Student: How does a binder grip a stretch of beta strands where greasy side chains lie among charged and polar groups? Covering the former risks leaving the latter without water or a partner. The target is a WYL domain-containing protein from Thermoactinomycetaceae, and the binder is a nanobody.

Target sequence: MVDIVLQQAVRKNEPVEIIYMDNRAGAITQRQIRIYRMTAETVKAYCYERQAVRTFRRDHILAAQRGERRRGSRQ

Starting nanobody: DVQLQASGGGSVQAGGSLRLSCVASQNLSSDVPMGWYRQVPGSQRERVALIYADRTSYAGSVEGRFTISRDNAKNSIYLQMNNLKPEDSAVYYCRAMGGRGYWGQGTQVTVSS

Backbone model:
């Protein structure tokens, strides 16, 4: 389940990979993120691809998987 | 658990075409995002294409040349690769991104000048 994976990533302070549905142009993207906090509706996280903190809508997170071991080395 | 089997790789001259297929062992709904990735030795796996319901996206390097498609009746996704270039040479993997996530076995694509 997406929510279980996100909650575990927060508890363990580990990166998570998400598939995210962007509102613009019907795009879907793959992001590596490190979650700072979650609400019922949002996920505030560092996005490695953007090298910035972003807010993601939880209902737009289509899939979540734990990041691979030592994947935080991505530049 | 879902098992994915990728096929359709091979050798082709630059400018040629190949079609990759990936069959899932279970019926996957269109609400399960799926995709194609590729890996050159010594590099990380790179996203090539994603599909979710009626939405697709592509890496910039393949946009306009590659097309991902999905046939839910056959539990399959495809990658049509046109105008192939030597830099497209890689092992190609399919992936289903529901649940724990699943990867297929790779299929080698080799494009020669």
């Amino acid at each position: 389940m997406v929510d279980i994976v996100l909650q575990q990533a927060v508890r363990k302070n580990e990166p998570v990979e998400i598939i995210y549905m962007d509102n613009r142009a019907g795009a879907i993207t793959q992001r590596q993120i490190r979650i700072y906090r979650m609400t019922a509706e949002t996920v505030k996280a560092y996005c490695y691809e953007r090298q910035a903190v972003r807010t993601f809508r939880r209902d737009h997170i289509l899939a979540a998987q734990r990041g691979e071991r030592r994947r935080g080395s991505r530049q | 658990d879902v098992q994915l089997q990728a096929s359709g790789g091979g050798s082709v001259q630059a400018g040629g075409s190949l079609r990759l297929s990936c069959v899932a062992s279970q019926n996957l709904s269109s609400d399960v995002p799926m995709g194609w990735y590729r890996q050159v030795p010594g590099s990380q796996r790179e996203r090539v294409a994603l599909i979710y319901a009626d939405r697709t996206s592509y890496a910039g390097s393949v946009e306009g040349r590659f097309t991902i498609s999905r046939d839910n009746a056959k539990n399959s996704i495809y990658l049509q690769m046109n105008n192939l270039k030597p830099e497209d040479s890689a092992v190609y993997y399919c992936r289903a991104m529901g649940g724990r996530g699943y990867w297929g076995q790779g299929t080698q694509v080799t494009v020669s000048s």

Tutor: It generally takes both close packing and well-placed hydrogen bonds. All structures and binding changes here are computed predictions, not observations. Numbering runs sequentially along each chain, without an antibody scheme. Each mutant is made from, and compared with, the best design so far: the incumbent.

Student: The binder's S57, in CDR2, hydrogen-bonds to the backbone of target I28. What does S57->T do?

Tutor: Predicted affinity decreases sharply, and no reliable bound arrangement emerges. Threonine keeps the hydroxyl but adds a methyl branch, which may not fit this close to the target strand.

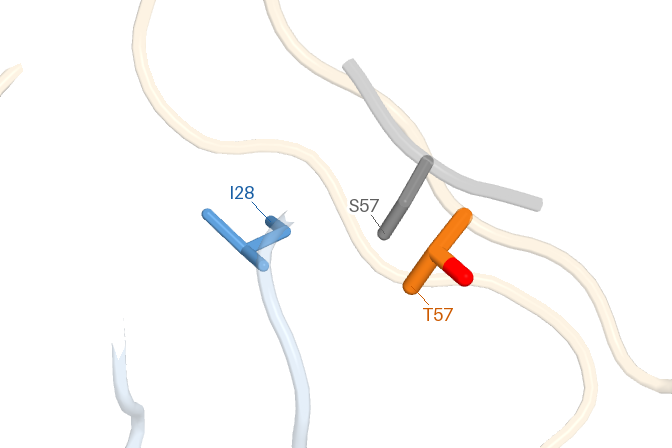
S57->T beside target I28, with the old side chain gray, the new one orange and the target's residues blue. The close-ups each come from a single predicted structure, whose polar contacts are dashed; the description keeps to bonds found in a majority of the models.

Student: Binder R55 rests against target M21, G26 and I28, and hydrogen-bonds to the G26 backbone. What about R55->T?

Tutor: The replacement is predicted to be harmless but brings no gain, so the incumbent stays. Threonine lies against target A27 and I28 instead, which may offset the lost contacts.

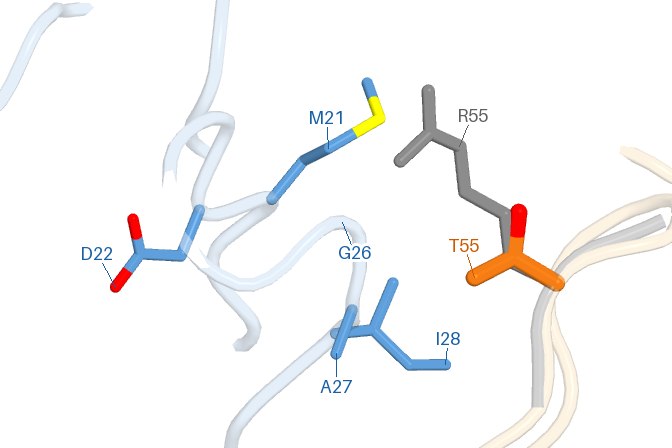
R55->T with target M21, G26, A27 and I28.

Student: And S30->D/G98->L? Binder S30, in CDR1, has no lasting target contact, while G98, in CDR3, grazes target Q65.

Tutor: The modelled interface deteriorates, and the pair is dropped. D30 still finds no steady partner, while the L98 backbone hydrogen-bonds to Q65. The binder shifts, gaining some packing but losing the bond from its R95 to Q65 and the packing of its Y37 against target Q30. Neither replacement can be blamed separately.

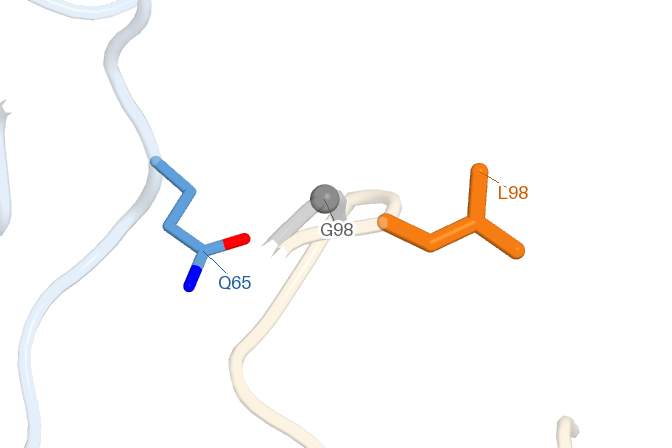
G98->L near target Q65, with the old binder laid onto the new pose.

Student: S57->G/G98->L changes the serine that bonds to target I28 and the glycine next to target Q65. How does it fare?

Tutor: Predicted affinity increases, making this mutant the incumbent. G57 only brushes I28, but the pose shifts and binder T56 forms a backbone-to-backbone hydrogen bond with that residue. Binder Y52 bonds to the backbone of target L62, and the L98 backbone bonds to Q65, although R95 again loses Q65. Glycine may let CDR2 settle closer to the target strand, but the credit belongs to the pair.

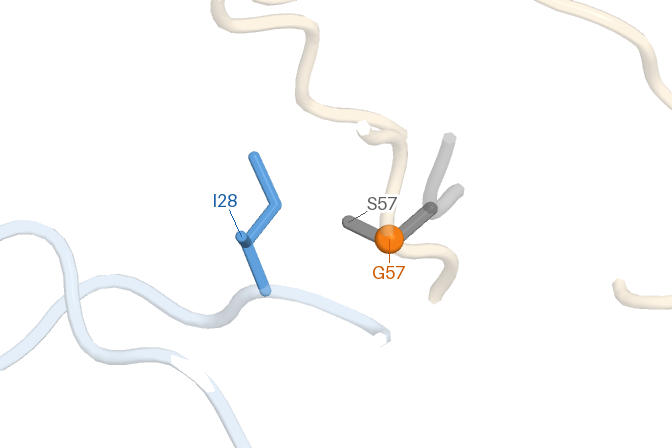
S57->G beside target I28.

Student: The backbone of binder G99 now hydrogen-bonds to target Q65. What happens with G99->N?

Tutor: It is predicted to be harmful. Asparagine scarcely reaches Q65, and new contacts elsewhere, including a bond from binder W103 to target E68, do not compensate. Glycine probably allows a loop shape that points the backbone toward Q65.

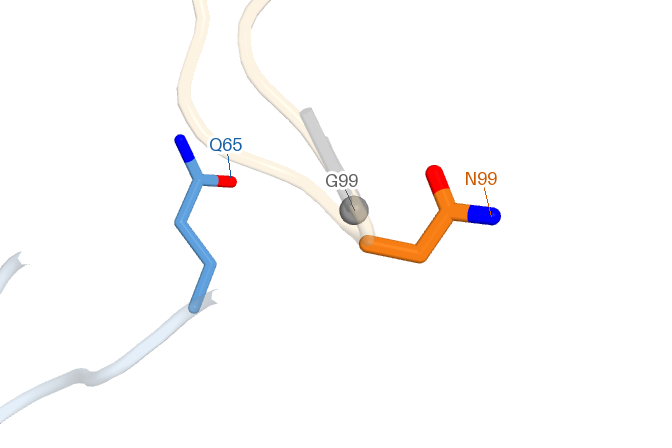
G99->N beside target Q65.

Student: Binder G57 makes only glancing contact with target I28. What does G57->I give?

Tutor: A large decrease in predicted affinity, with no dependable pose. Like threonine, isoleucine branches next to the backbone, so crowding is a plausible cause.

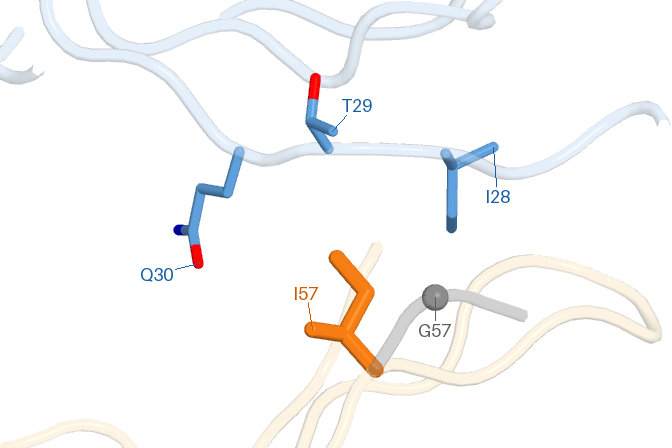
G57->I with target I28, T29 and Q30.

Student: In CDR3, M97 lies across target E17, I19 and Q65. How about M97->L?

Tutor: With leucine the modelled interface deteriorates. It only skims those residues, and binder R100 loses its backbone bond to Q65, despite extra packing by binder L98. Methionine's longer, flexible chain probably follows this surface better.

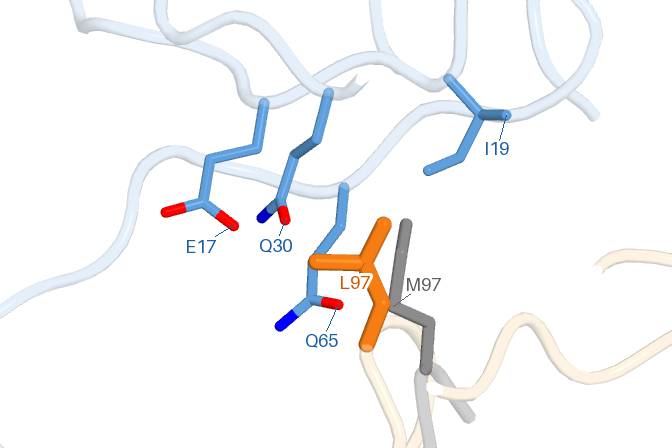
M97->L with target E17, I19, Q30 and Q65.

Student: D31->S/M97->L combines that replacement with one at binder D31, which has no persistent target contact. What follows?

Tutor: This pair is predicted to be harmful. S31 also lacks a steady partner, and L97 packs against target I19 alone. The salt bridge from binder R95 to target E17 disappears, as does the R100 backbone bond to Q65. Leucine is the likely cause, given its effect by itself.

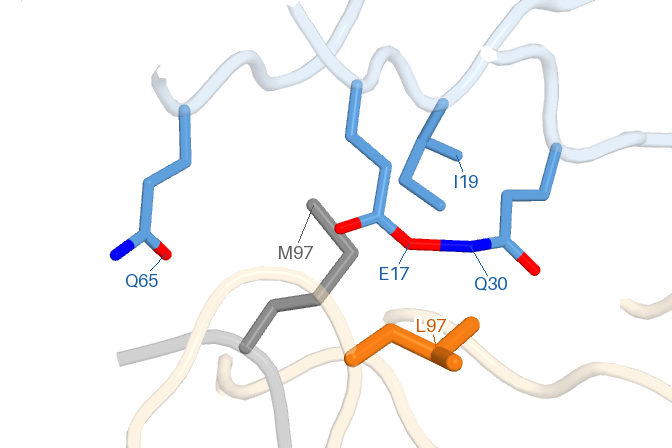
M97->L in the double mutant, with target E17, I19, Q30 and Q65.

Student: In the incumbent, R55 touches target M21 and I28 and bonds to the G26 backbone. What does R55->K change?

Tutor: Predicted affinity holds about level, and arginine stays. Lysine loses the hydrogen bond but lies against target M21, I28 and L62. Together with the threonine result, this suggests the G26 bond is dispensable.

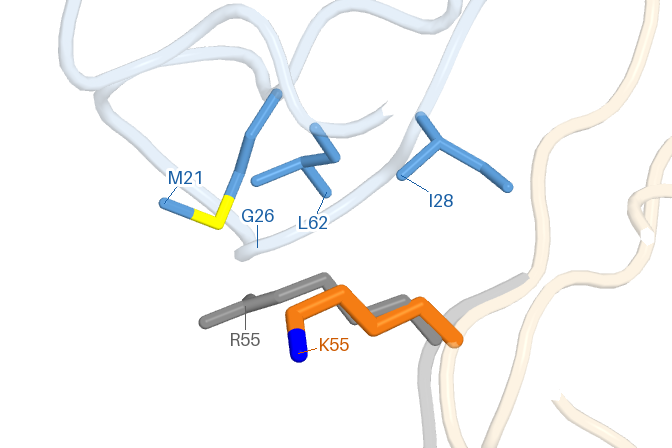
R55->K with target M21, G26, I28 and L62.

Student: Binder Y52 covers target L62 and A63 and bonds to the L62 backbone, while T56 pairs its backbone with target I28. What of Y52->F/T56->I?

Tutor: Together they are predicted to be harmless, without displacing the incumbent. Phenylalanine keeps the packing but lacks the hydroxyl for the bond, and I56 only grazes target A27 and I28. The ring may matter more than its hydroxyl, though the contacts do not explain why losing these bonds costs so little.

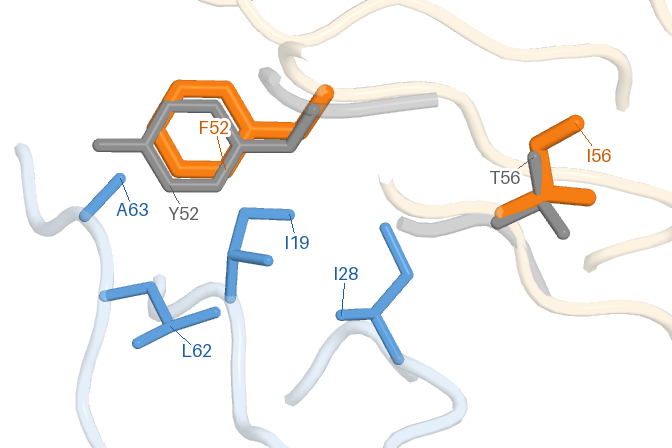
Y52->F/T56->I with target I19, I28, L62 and A63.

Student: G57->Q puts a polar side chain on the binder glycine that brushes target I28. What is the result?

Tutor: The modelled interface deteriorates severely, and the binder cannot be placed with confidence. Glutamine has no branch beside the backbone, yet fares like threonine and isoleucine. Size is the likelier common problem, since all are larger than serine.

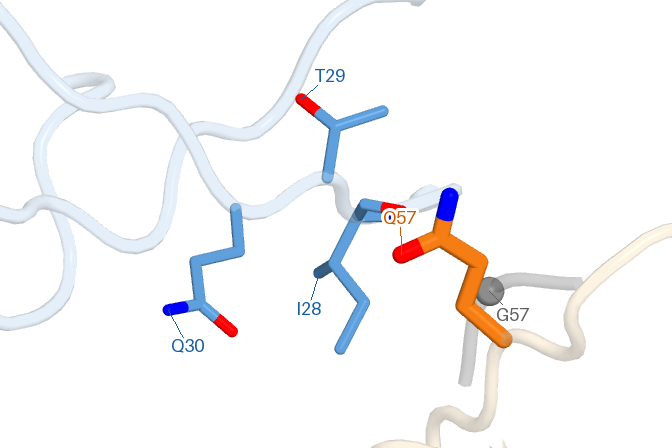
G57->Q with target I28, T29 and Q30.

Student: Binder R100 bonds to target Q65 through its backbone. Does R100->K matter?

Tutor: Predicted affinity is essentially unchanged, so the incumbent remains. Lysine preserves the bond, as one might expect of a backbone contact, though binder R55 loses its packing against target M21.

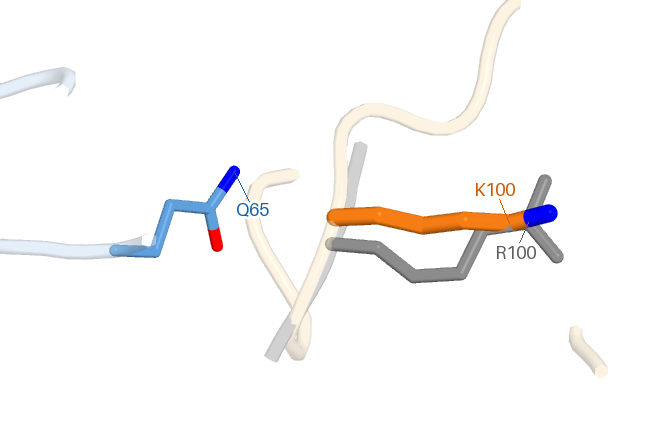
R100->K beside target Q65.

Student: And T56->V, where the binder's backbone pairs with that of target I28?

Tutor: Valine is predicted to be harmless, but is not carried forward. It resembles threonine in shape and keeps the backbone bond, suggesting that the hydroxyl contributes little.

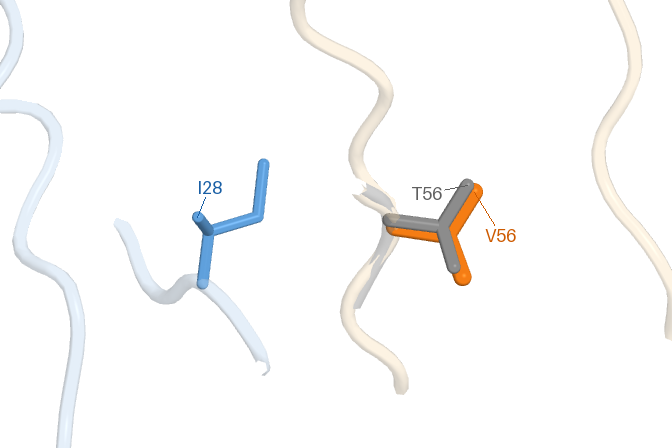
T56->V beside target I28.

Student: Binder G101, in CDR3, has only faint contact with target Q65. What does G101->S do?

Tutor: It is predicted to be helpful, and this mutant becomes the incumbent. Serine hydrogen-bonds to Q65, and binder R95 gains a bond to target Q30. A small polar residue suits glutamine, whose amide both donates and accepts hydrogen bonds, and it may also steady the loop.

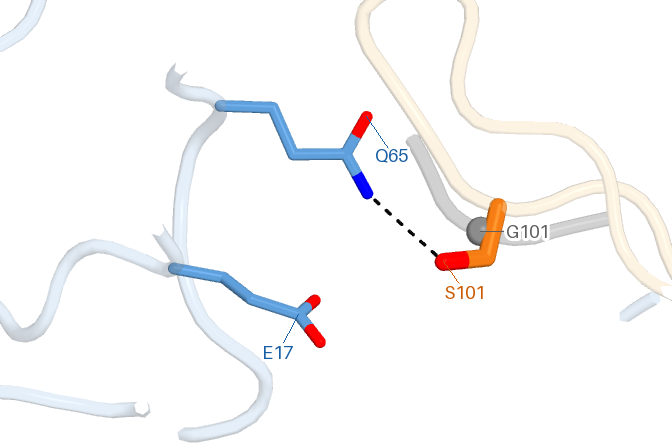
G101->S with target E17 and Q65.

Student: With S101 beside it, binder R100 still makes its backbone bond to target Q65. How does R100->K fare here?

Tutor: The modelled interface is about as good as before, and arginine is retained. The bond survives again, so either long, positive side chain seems to serve.

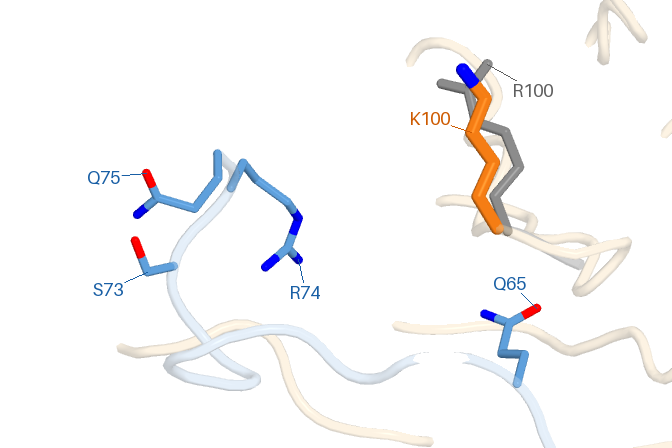
R100->K with target Q65, S73, R74 and Q75.

Student: And M97->L in this incumbent, where methionine still spans target E17, I19 and Q65?

Tutor: Predicted affinity decreases. Leucine keeps I19 and Q65 but loses E17. Packing against E17 weakens or vanishes in every mutant with this replacement, which points to methionine's reach as its advantage.

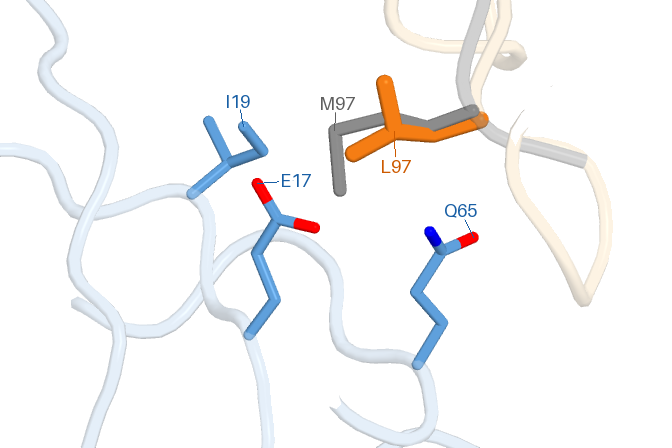
M97->L with target E17, I19 and Q65.

Student: Which design comes out best overall?

Tutor: The one carrying S57->G/G98->L/G101->S. Its predicted affinity is far above that of the starting nanobody, although confidence in the modelled interface is only moderate.

Final nanobody: DVQLQASGGGSVQAGGSLRLSCVASQNLSSDVPMGWYRQVPGSQRERVALIYADRTGYAGSVEGRFTISRDNAKNSIYLQMNNLKPEDSAVYYCRAMLGRSYWGQGTQVTVSS

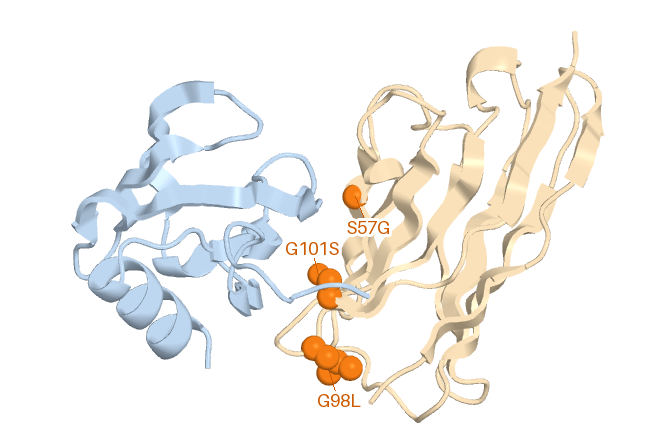
The whole final complex, with the target pale blue, the binder pale orange and the side chains that differ from the start as orange spheres.

Student: So what does this target want from a binder?

Tutor: The predictions favor hydrophobic cover with polar partners around it. Binder P33 and M97 cover target I19, L50 lies over target I28, T29 and Q30, and an aromatic ring at 52 meets target L62. Binder R95 forms a salt bridge with target E17 and joins framework Y37 in hydrogen-bonding to Q30. The roles of P33, Y37, L50 and R95 rest on modelled contacts alone, since no mutant replaces them.

In CDR2, they favor a very small residue at 57, with glycine alongside L98 in CDR3 doing best, and the backbone of 56 lying against target I28. In CDR3, they favor flexible methionine at 97, glycine at 99 and serine at 101, so that the loop offers target Q65 both packing and hydrogen bonds. Binder positions 52, 55, 56 and 100 tolerate the alternatives tried. The changes they argue against are leucine at 97, asparagine at 99 and, most strongly, side chains larger than serine at 57.